The target is a Rieske (2Fe-2S) protein from Acinetobacter.

Target sequence: MQAHSLISWSSLKPLQPAYALAVNVDLMVLRLEDDDAEQVVVMYGRCQHRGALMADAHIQGDKIVCGLHGSHYIYKTGINPRYLNKNLQKFKAWGRERSGFCRFRRN

Starting nanobody binder, numbered sequentially: QVQLVESGGGSVQAGGSLRLSCAASGVTFKLLLMGWFRQAPGKQREFVAAIVVYGGRTYYADSVKGRFTITRDNAKNTMYLQMDSLKPEDTAVYYCNAVLGDRGYNNIIYWGQGTQVTVSS

The predicted pose of the binder on its target:
């Protein structure tokens, strides 16, 4: 399984969803707050309702909320607790302080 | 193999209370979320409540907010649904579920066999 560079770390602001395209997949990249043990999450970047970009979504508590129709996903897992079959795939991801890039590994 | 066993169902008059339990056993991957769904005769299964294992965040369907409370005992992998102020429309088979996986990676959903709740007027 190969790691891929996604986006410069310095371009990410905490809790502001960002867009990346890798291996023909739209991705949502979310830098977490500095006191979080998991510094970044990366998930499939299209809402399961009509395909809106999750990079355009907003954060509400522990959820990322699609702006068009209000679908809610727990952003640390991609799970939609109301519709268990409509989750967003989460990928293993990390920041690299020395390189300045967020990276991910495809499953 | 993972198994979910519901208990605590039964019959009660409107305004009454019941407490459901769901015990998870055989958990071999990380338990991410547990929840309750219900299904009344002739209707689709609907969401009732869920609890996130890490952090304990809870979610409720609008129809049960303020009346139902979901909790979890971390030590026993058991969750509970306290159902107060029950109404005839709460009559259904209640199913527990569990979502396992590596923080959203390869999530697997398990369902229990269901427990009947009947609320008479």
């Amino acid at each position: 399984m190969q790691a891929h560079s996604l986006i410069s770390w310095s371009s990410l602001k905490p809790l502001q969803p960002a867009y990346a395209l890798a291996v023909n997949v739209d991705l949502m990249v979310l830098r977490l707050e500095d006191d979080d043990a998991e510094q970044v999450v990366v998930m499939y970047g299209r809402c399961q309702h009509r395909g809106a970009l999750m990079a355009d979504a907003h954060i509400q508590g522990d959820k990322i909320v699609c702006g068009l129709h209000g679908s809610h996903y727990i952003y640390k897992t991609g799970i939609n607790p109301r519709y268990l079959n409509k989750n967003l795939q989460k990928f293993k991801a990390w920041g690299r302080e020395r390189s300045g890039f967020c990276r991910f590994r495809r499953n | 193999q993972v198994q979910l066993v519901e208990s605590g169902g039964g019959s009660v008059q409107a305004g009454g209370s019941l407490r459901l339990s769901c015990a998870a056993s055989g958990v071999t991957f990380k338990l991410l979320l547990m929840g309750w769904f219900r299904q009344a005769p002739g209707k689709q299964r609907e969401f009732v409540a869920a609890i996130v294992v890490y952090g304990g965040r809870t979610y409720y369907a609008d129809s049960v907010k303020g009346r139902f409370t979901i909790t979890r005992d971390n030590a026993k992998n058991t969750m509970y649904l306290q159902m107060d102020s029950l109404k005839p429309e709460d009559t259904a088979v209640y199913y527990c579920n569990a979502v396992l996986g590596d923080r959203g990676y390869n999530n697997i959903i398990y369902w229990g066999q269901g427990t009947q709740v009947t609320v008479s007027s």

Every structure and binding effect described here is predicted by computation rather than measured.

Binder R103 grazes target K90, and binder Y105 rests against target N107, both from the CDR3 loop. Is predicted binding diminished in the R103W/Y105T variant?

Yes, greatly. No reliable bound structure emerges, so there are no new contacts to explain the loss, and neither replacement can be blamed alone.

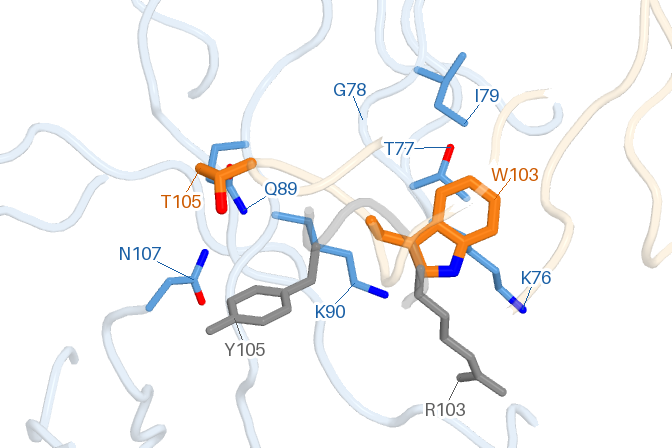
R103W/Y105T is overlaid on the earlier pose near target K90 and N107, with old side chains gray, new ones orange and target residues blue. Dashes in these pictures mark polar contacts in a single prediction; the text follows the consensus of the predictions, so the two can differ.

In CDR3, binder V99 lies against target I79 and L84, while the binder's own N107 brushes target T77, I79 and N87. What is the expected binding outcome of V99I/N107D?

Probably much weaker binding, with no dependable pose. Extra bulk at 99 or a negative charge beside hydrophobic I79 could be responsible.

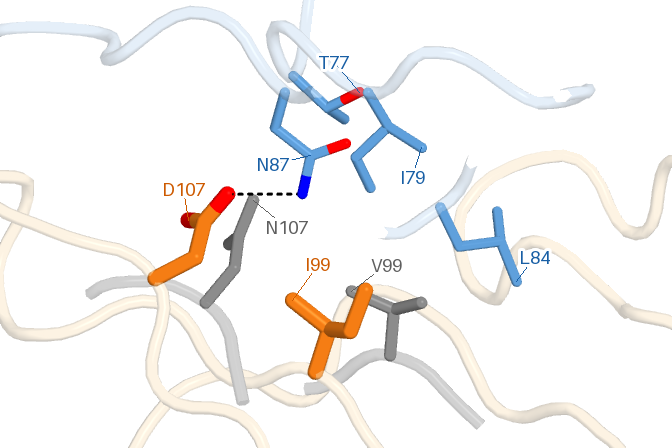
V99I/N107D is shown with target T77, I79, L84 and N87.

Binder R103 has only its glancing contact with target K90. For predicted binding, is R103Q an upgrade or a downgrade?

Neither; it is a sideways move. Q103 makes a backbone hydrogen bond to K90, but neither this nor removing a positive charge near lysine brings a clear benefit.

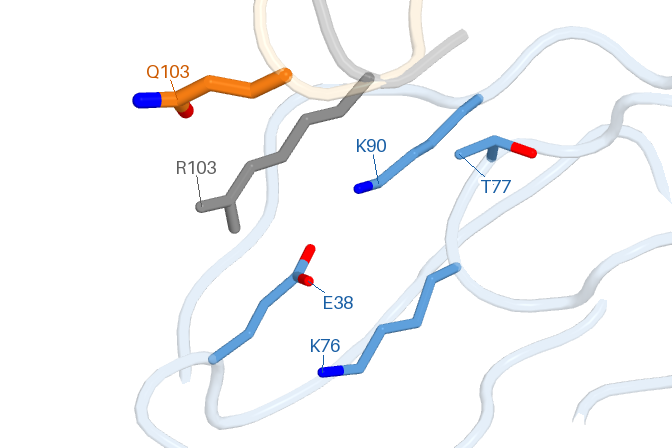
R103Q is shown with target E38, K76, T77 and K90.

What would you expect if the same binder arginine, at the edge of target K90, became hydrophobic through R103M?

Expect roughly unchanged binding. Methionine only skims target E38, K76, T77 and K90, suggesting that this position is too peripheral to matter much.

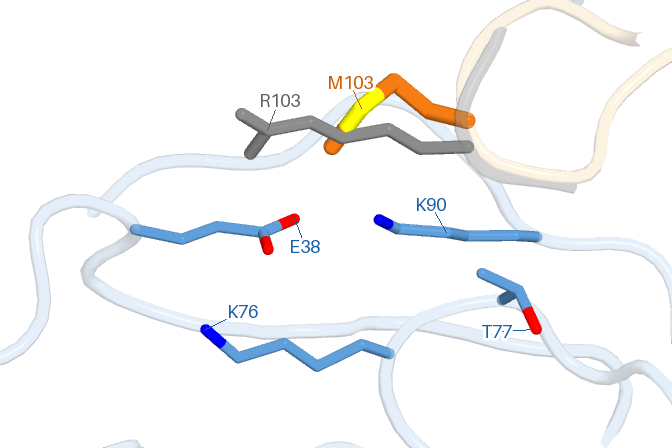
R103M is shown with target E38, K76, T77 and K90.

Binder D102, in CDR3, has no lasting target contact, and binder N107 lightly touches target T77, I79 and N87. Is predicted binding diminished in the D102A/N107F variant?

No, it is about the same. A102 remains out of contact, F107 settles against all three target residues, and binder G104 gains a backbone hydrogen bond to target N107. The added contacts do not translate into a gain for this pair.

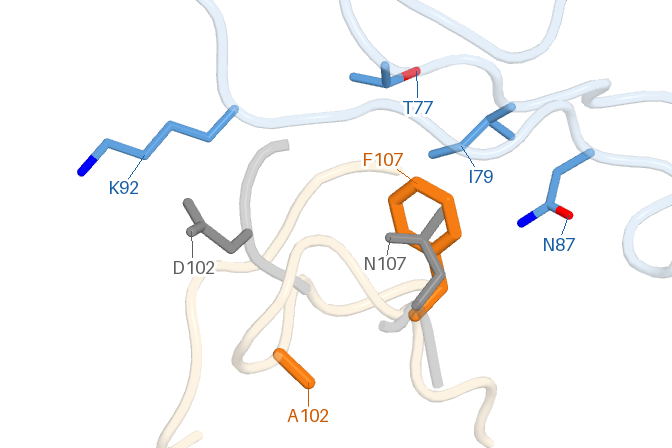
D102A/N107F is shown with target T77, I79, N87 and K92.

Binder Y59, in CDR2, hydrogen-bonds to target D62 and lies against K63, I74 and P81. Binder N97, in CDR3, touches target L84. What is the expected binding outcome of Y59R/N97W?

Probably sharply diminished binding, and the model finds no convincing pose. Arginine may suit the tyrosine's largely nonpolar site poorly, or tryptophan may crowd L84; this variant cannot separate the two.

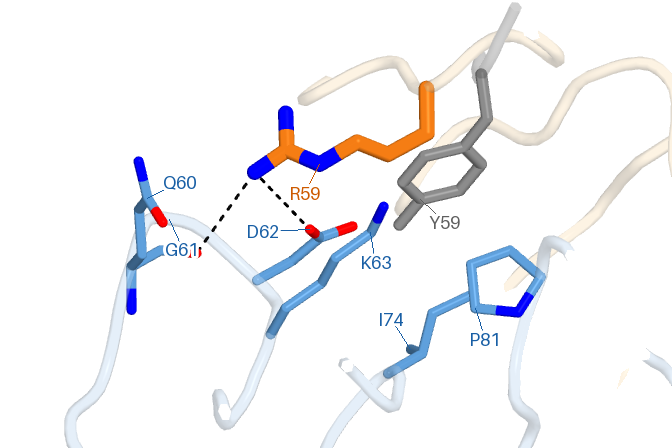
The Y59R replacement is shown with target D62, K63, I74 and P81.

Binder N107 still only brushes target T77, I79 and N87. For predicted binding, is N107Y an upgrade or a downgrade?

An upgrade, and it becomes the best design so far. Tyrosine packs against all three and hydrogen-bonds to the T77 backbone, while binder Y59 adds packing with target D62. The ring probably fills space that asparagine leaves open. Its hydroxyl may help too, although the phenylalanine variant also carries D102A and is an imperfect comparison.

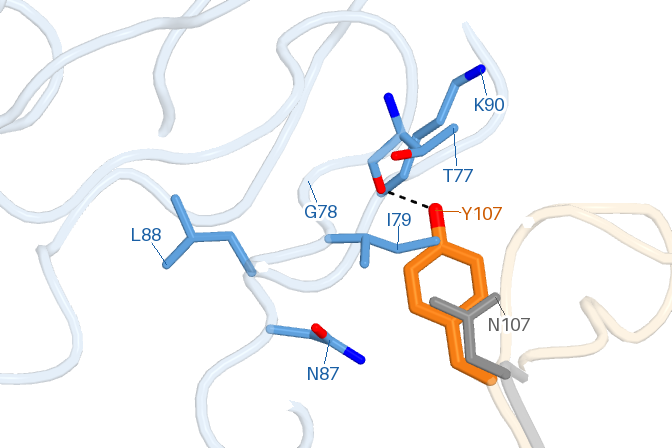
N107Y is shown with target T77, I79 and N87.

With N107Y in place, binder Y59 hydrogen-bonds to target D62 and packs against D62, K63, I74 and P81. What would you expect if Y59W were applied?

Expect little change in binding. Tryptophan gives up D62 but keeps K63, I74 and P81 and reaches target H72 and Y73, while binder Y107 loses contact with target N87. A broader ring apparently compensates for the missing hydrogen bond.

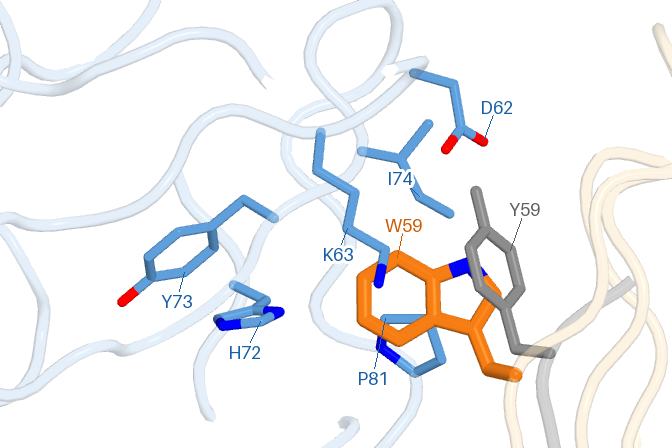
Y59W is shown with target D62, K63, H72, Y73, I74 and P81.

Binder Y59 spans that same patch from target D62 to P81, whereas binder N106, in CDR3, just reaches target Q89 and N107. Is predicted binding diminished in the Y59A/N106R variant?

Yes, severely, and no trustworthy pose remains. Both variants lacking an aromatic ring at 59 fare badly, which suggests the ring matters, but each carries a second replacement.

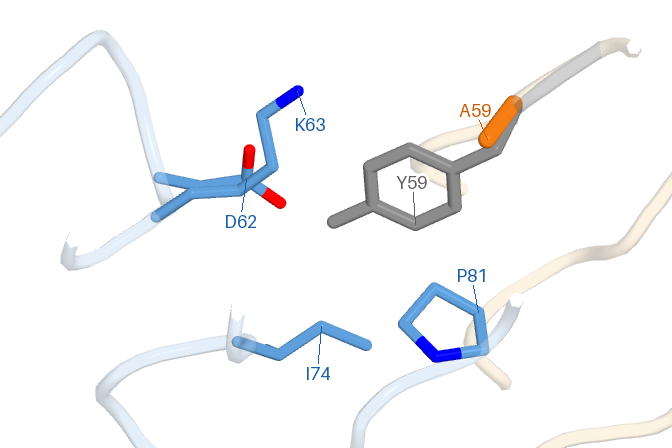
Y59A is overlaid on the earlier pose with target D62, K63, I74 and P81.

Binder G104, in CDR3, makes only faint contact with target K90. What is the expected binding outcome of G104N?

Probably improved binding, so G104N joins N107Y in the best design so far. Asparagine hydrogen-bonds to target K92 and makes a backbone hydrogen bond to target N107. Its amide offers lysine a partner that glycine's missing side chain cannot, and it may also steady the loop.

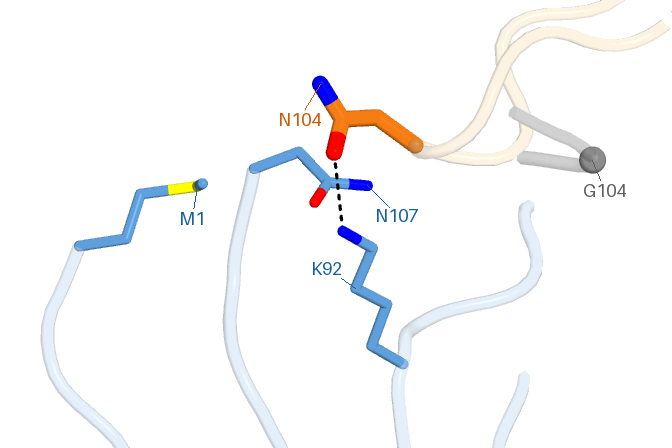
G104N is shown with target M1, K92 and N107, with the old binder overlaid on the new pose.

Binder G101, also in CDR3, has no persistent contact with the target. For predicted binding, is G101E an upgrade or a downgrade?

A downgrade. Glutamate finds no steady partner, binder V99 loses target I79, and binder N104 loses its hydrogen bond to target K92. Glycine may permit a loop shape that supports those contacts.

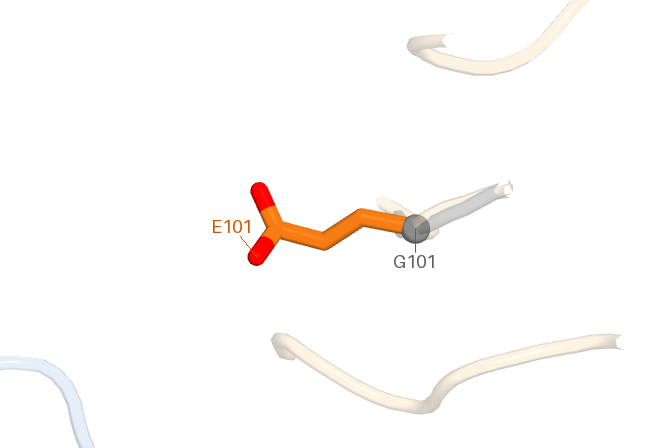
G101E is shown with no target residue close enough to be drawn.

Binder Y105 now lies along target K90, F91 and K92, with a backbone hydrogen bond to Q89. Binder Y107 covers target T77, I79 and N87 and bonds to the T77 backbone. What would you expect from Y105T/Y107T?

Expect weaker binding, most likely. T105 keeps the Q89 bond and adds hydrogen bonds to target N107 and the K90 backbone, but packs only against K90. T107 touches I79 and hydrogen-bonds to N87. Binder R103 and N106 gain bonds to target K92 and Q89, respectively, while N104 loses its bond to K92. The extra hydrogen bonds seemingly cannot replace the surface covered by two rings.

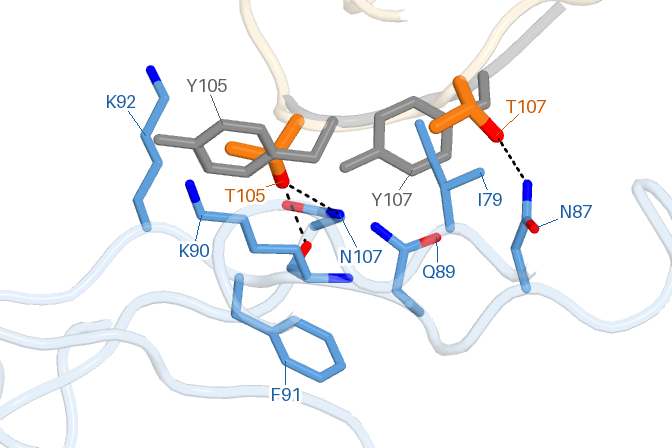
Y105T/Y107T is shown with target I79, N87, Q89, K90, F91, K92 and N107.

Binder N97 sits against target L84. Is predicted binding diminished in the N97Q variant?

Yes, by a large margin. Glutamine still touches L84, but binder F37 loses target R82 and binder V99 loses target I79. One extra methylene may push a snug interface out of position, a reading consistent with the poor result for the variant containing N97W.

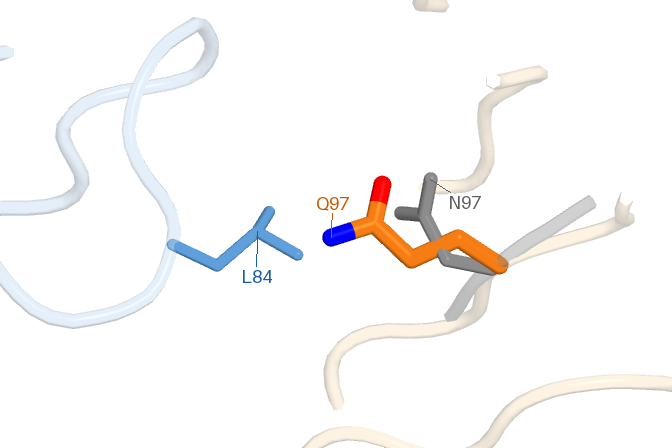
N97Q is shown with target L84.

Binder R57, in CDR2, lies against target D62 and forms a salt bridge with it. What is the expected binding outcome of R57I?

Probably unchanged binding. Isoleucine keeps the packing without the charge pair, so the salt bridge appears to contribute little, perhaps because water competes for both charges.

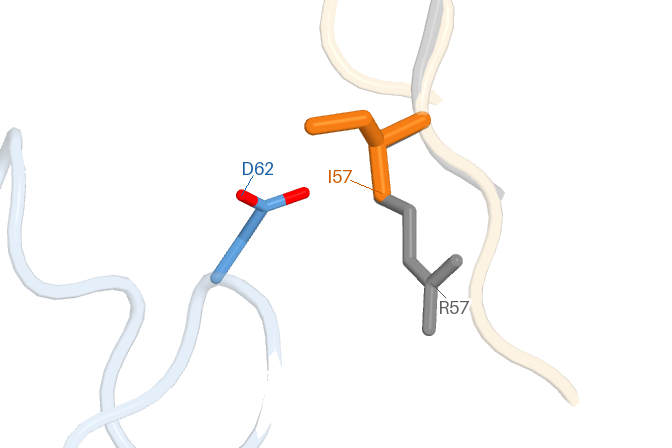
R57I is shown with target D62.

Binder I109, in CDR3, is one of several residues around target L84. For predicted binding, is I109V an upgrade or a downgrade?

Neither; the two are about level. Valine still reaches L84, so a slightly smaller hydrophobic side chain seems sufficient.

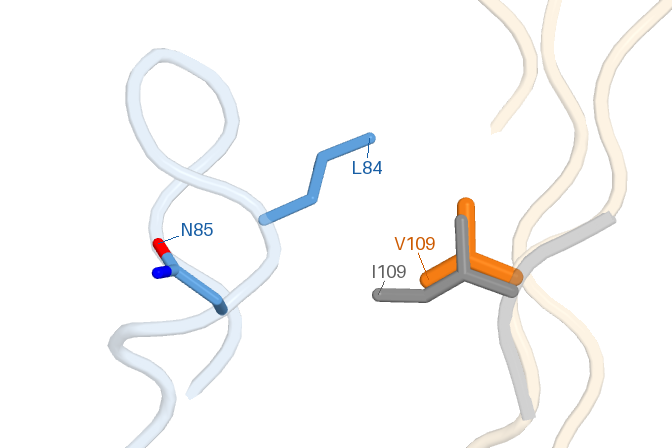
I109V is shown with target L84 and N85.

Binder R57 pairs with target D62, and binder R103 now grazes target K92. What would you expect if R57I/R103P were applied?

Expect binding to stay much the same. I57 touches D62, and P103 remains at the fringe of K92. Even proline's restricted backbone seems acceptable at 103, and neither arginine looks essential.

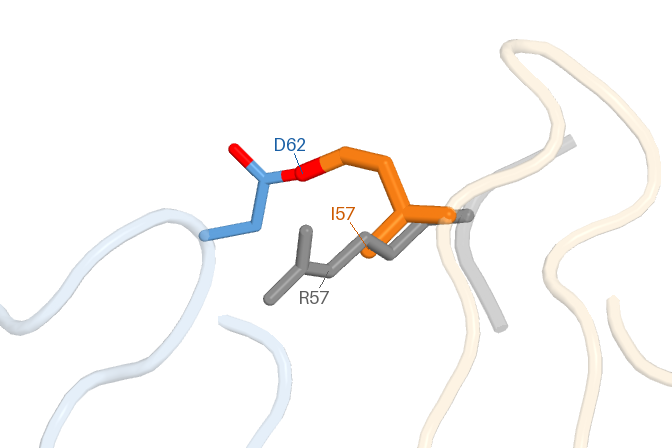
The R57I replacement is shown with target D62.

Binder Y107 hydrogen-bonds to the target T77 backbone and covers T77, I79 and N87, while binder I109 touches target L84. Is predicted binding diminished in the Y107L/I109F variant?

No, it is essentially undiminished. L107 keeps I79 and N87 but lets go of T77, and F109 still meets L84. In CDR1, binder L32 picks up T77 and L33 moves from target P81 to I79, while binder V99 loses L84. The gains and losses appear to balance.

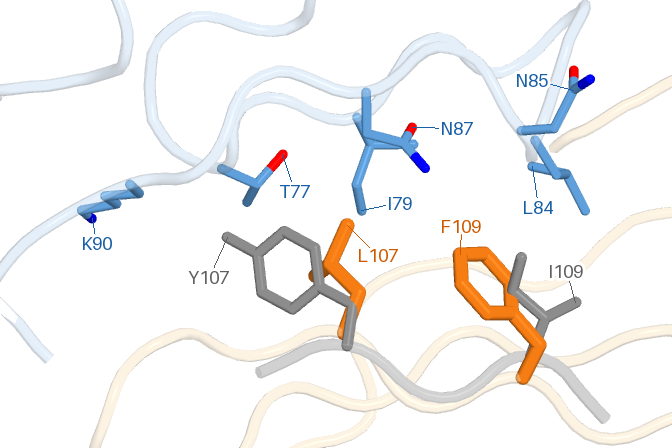
Y107L/I109F is shown with target T77, I79, L84 and N87.

Binder G55, in CDR2, has no steady target contact, and binder Y107 retains its hold on target T77, I79 and N87. What is the expected binding outcome of G55S/Y107L?

Probably improved binding, and both replacements are kept. S55 makes no lasting contact, while L107 packs against I79 and N87. Binder L32 again gains T77 and L33 trades P81 for I79. Binder Y54 now meets target K76, and R57 loses its salt bridge to target D62. Leucine may let CDR1 settle closer, and serine may reshape CDR2, but neither is tested alone.

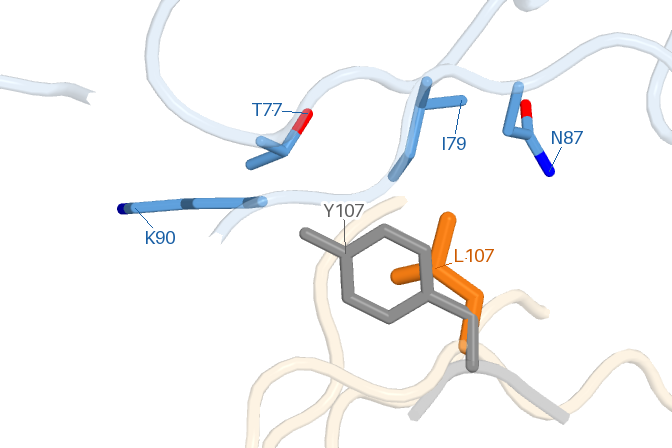
The Y107L replacement is shown with target T77, I79, N87 and K90.

This variant is the best overall. It differs from the starting binder by G55S/G104N/N107L and is predicted to bind far better, with a confidently modelled interface.

Final sequence: QVQLVESGGGSVQAGGSLRLSCAASGVTFKLLLMGWFRQAPGKQREFVAAIVVYSGRTYYADSVKGRFTITRDNAKNTMYLQMDSLKPEDTAVYYCNAVLGDRNYNLIIYWGQGTQVTVSS

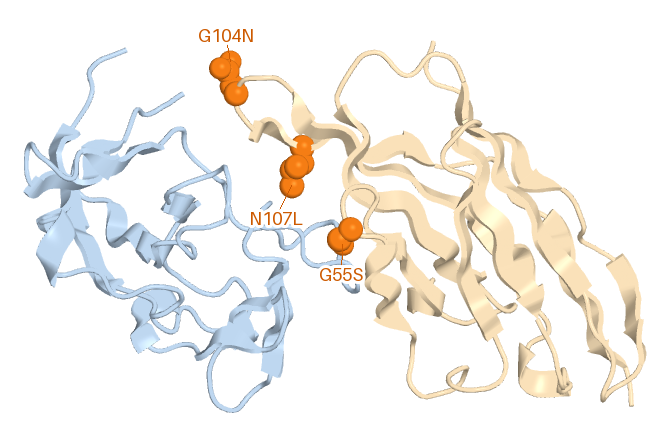
The final complex shows the target in pale blue, the binder in pale orange and the changed side chains as orange spheres.

The predictions favor close, largely hydrophobic coverage of target I79, P81 and L84. Binder L32, L33, V99 and L107 gather around I79, while F37, N97, V99, I109 and W111 surround L84. Binder F47 meets target P81 and R82, and the Y60 backbone hydrogen-bonds to R82.

The favored side chains are an aromatic ring at binder 59, against target K63, I74 and P81, and a sizeable uncharged group such as tyrosine or leucine at 107. Asparagine suits 104, where it bonds to target K92, and tyrosine at 105 covers target K90 through K92. Binder positions 57, 103 and 109 tolerate varied side chains, with no clear gain.

The predictions argue against lengthening binder N97, putting glutamate in place of G101, or shrinking both 105 and 107 to threonine. Removing the ring at 59 and combining V99I with N107D also look risky, though that evidence comes from paired replacements. Overall, this target appears to reward a close fit more than added hydrogen bonds or charge pairs alone.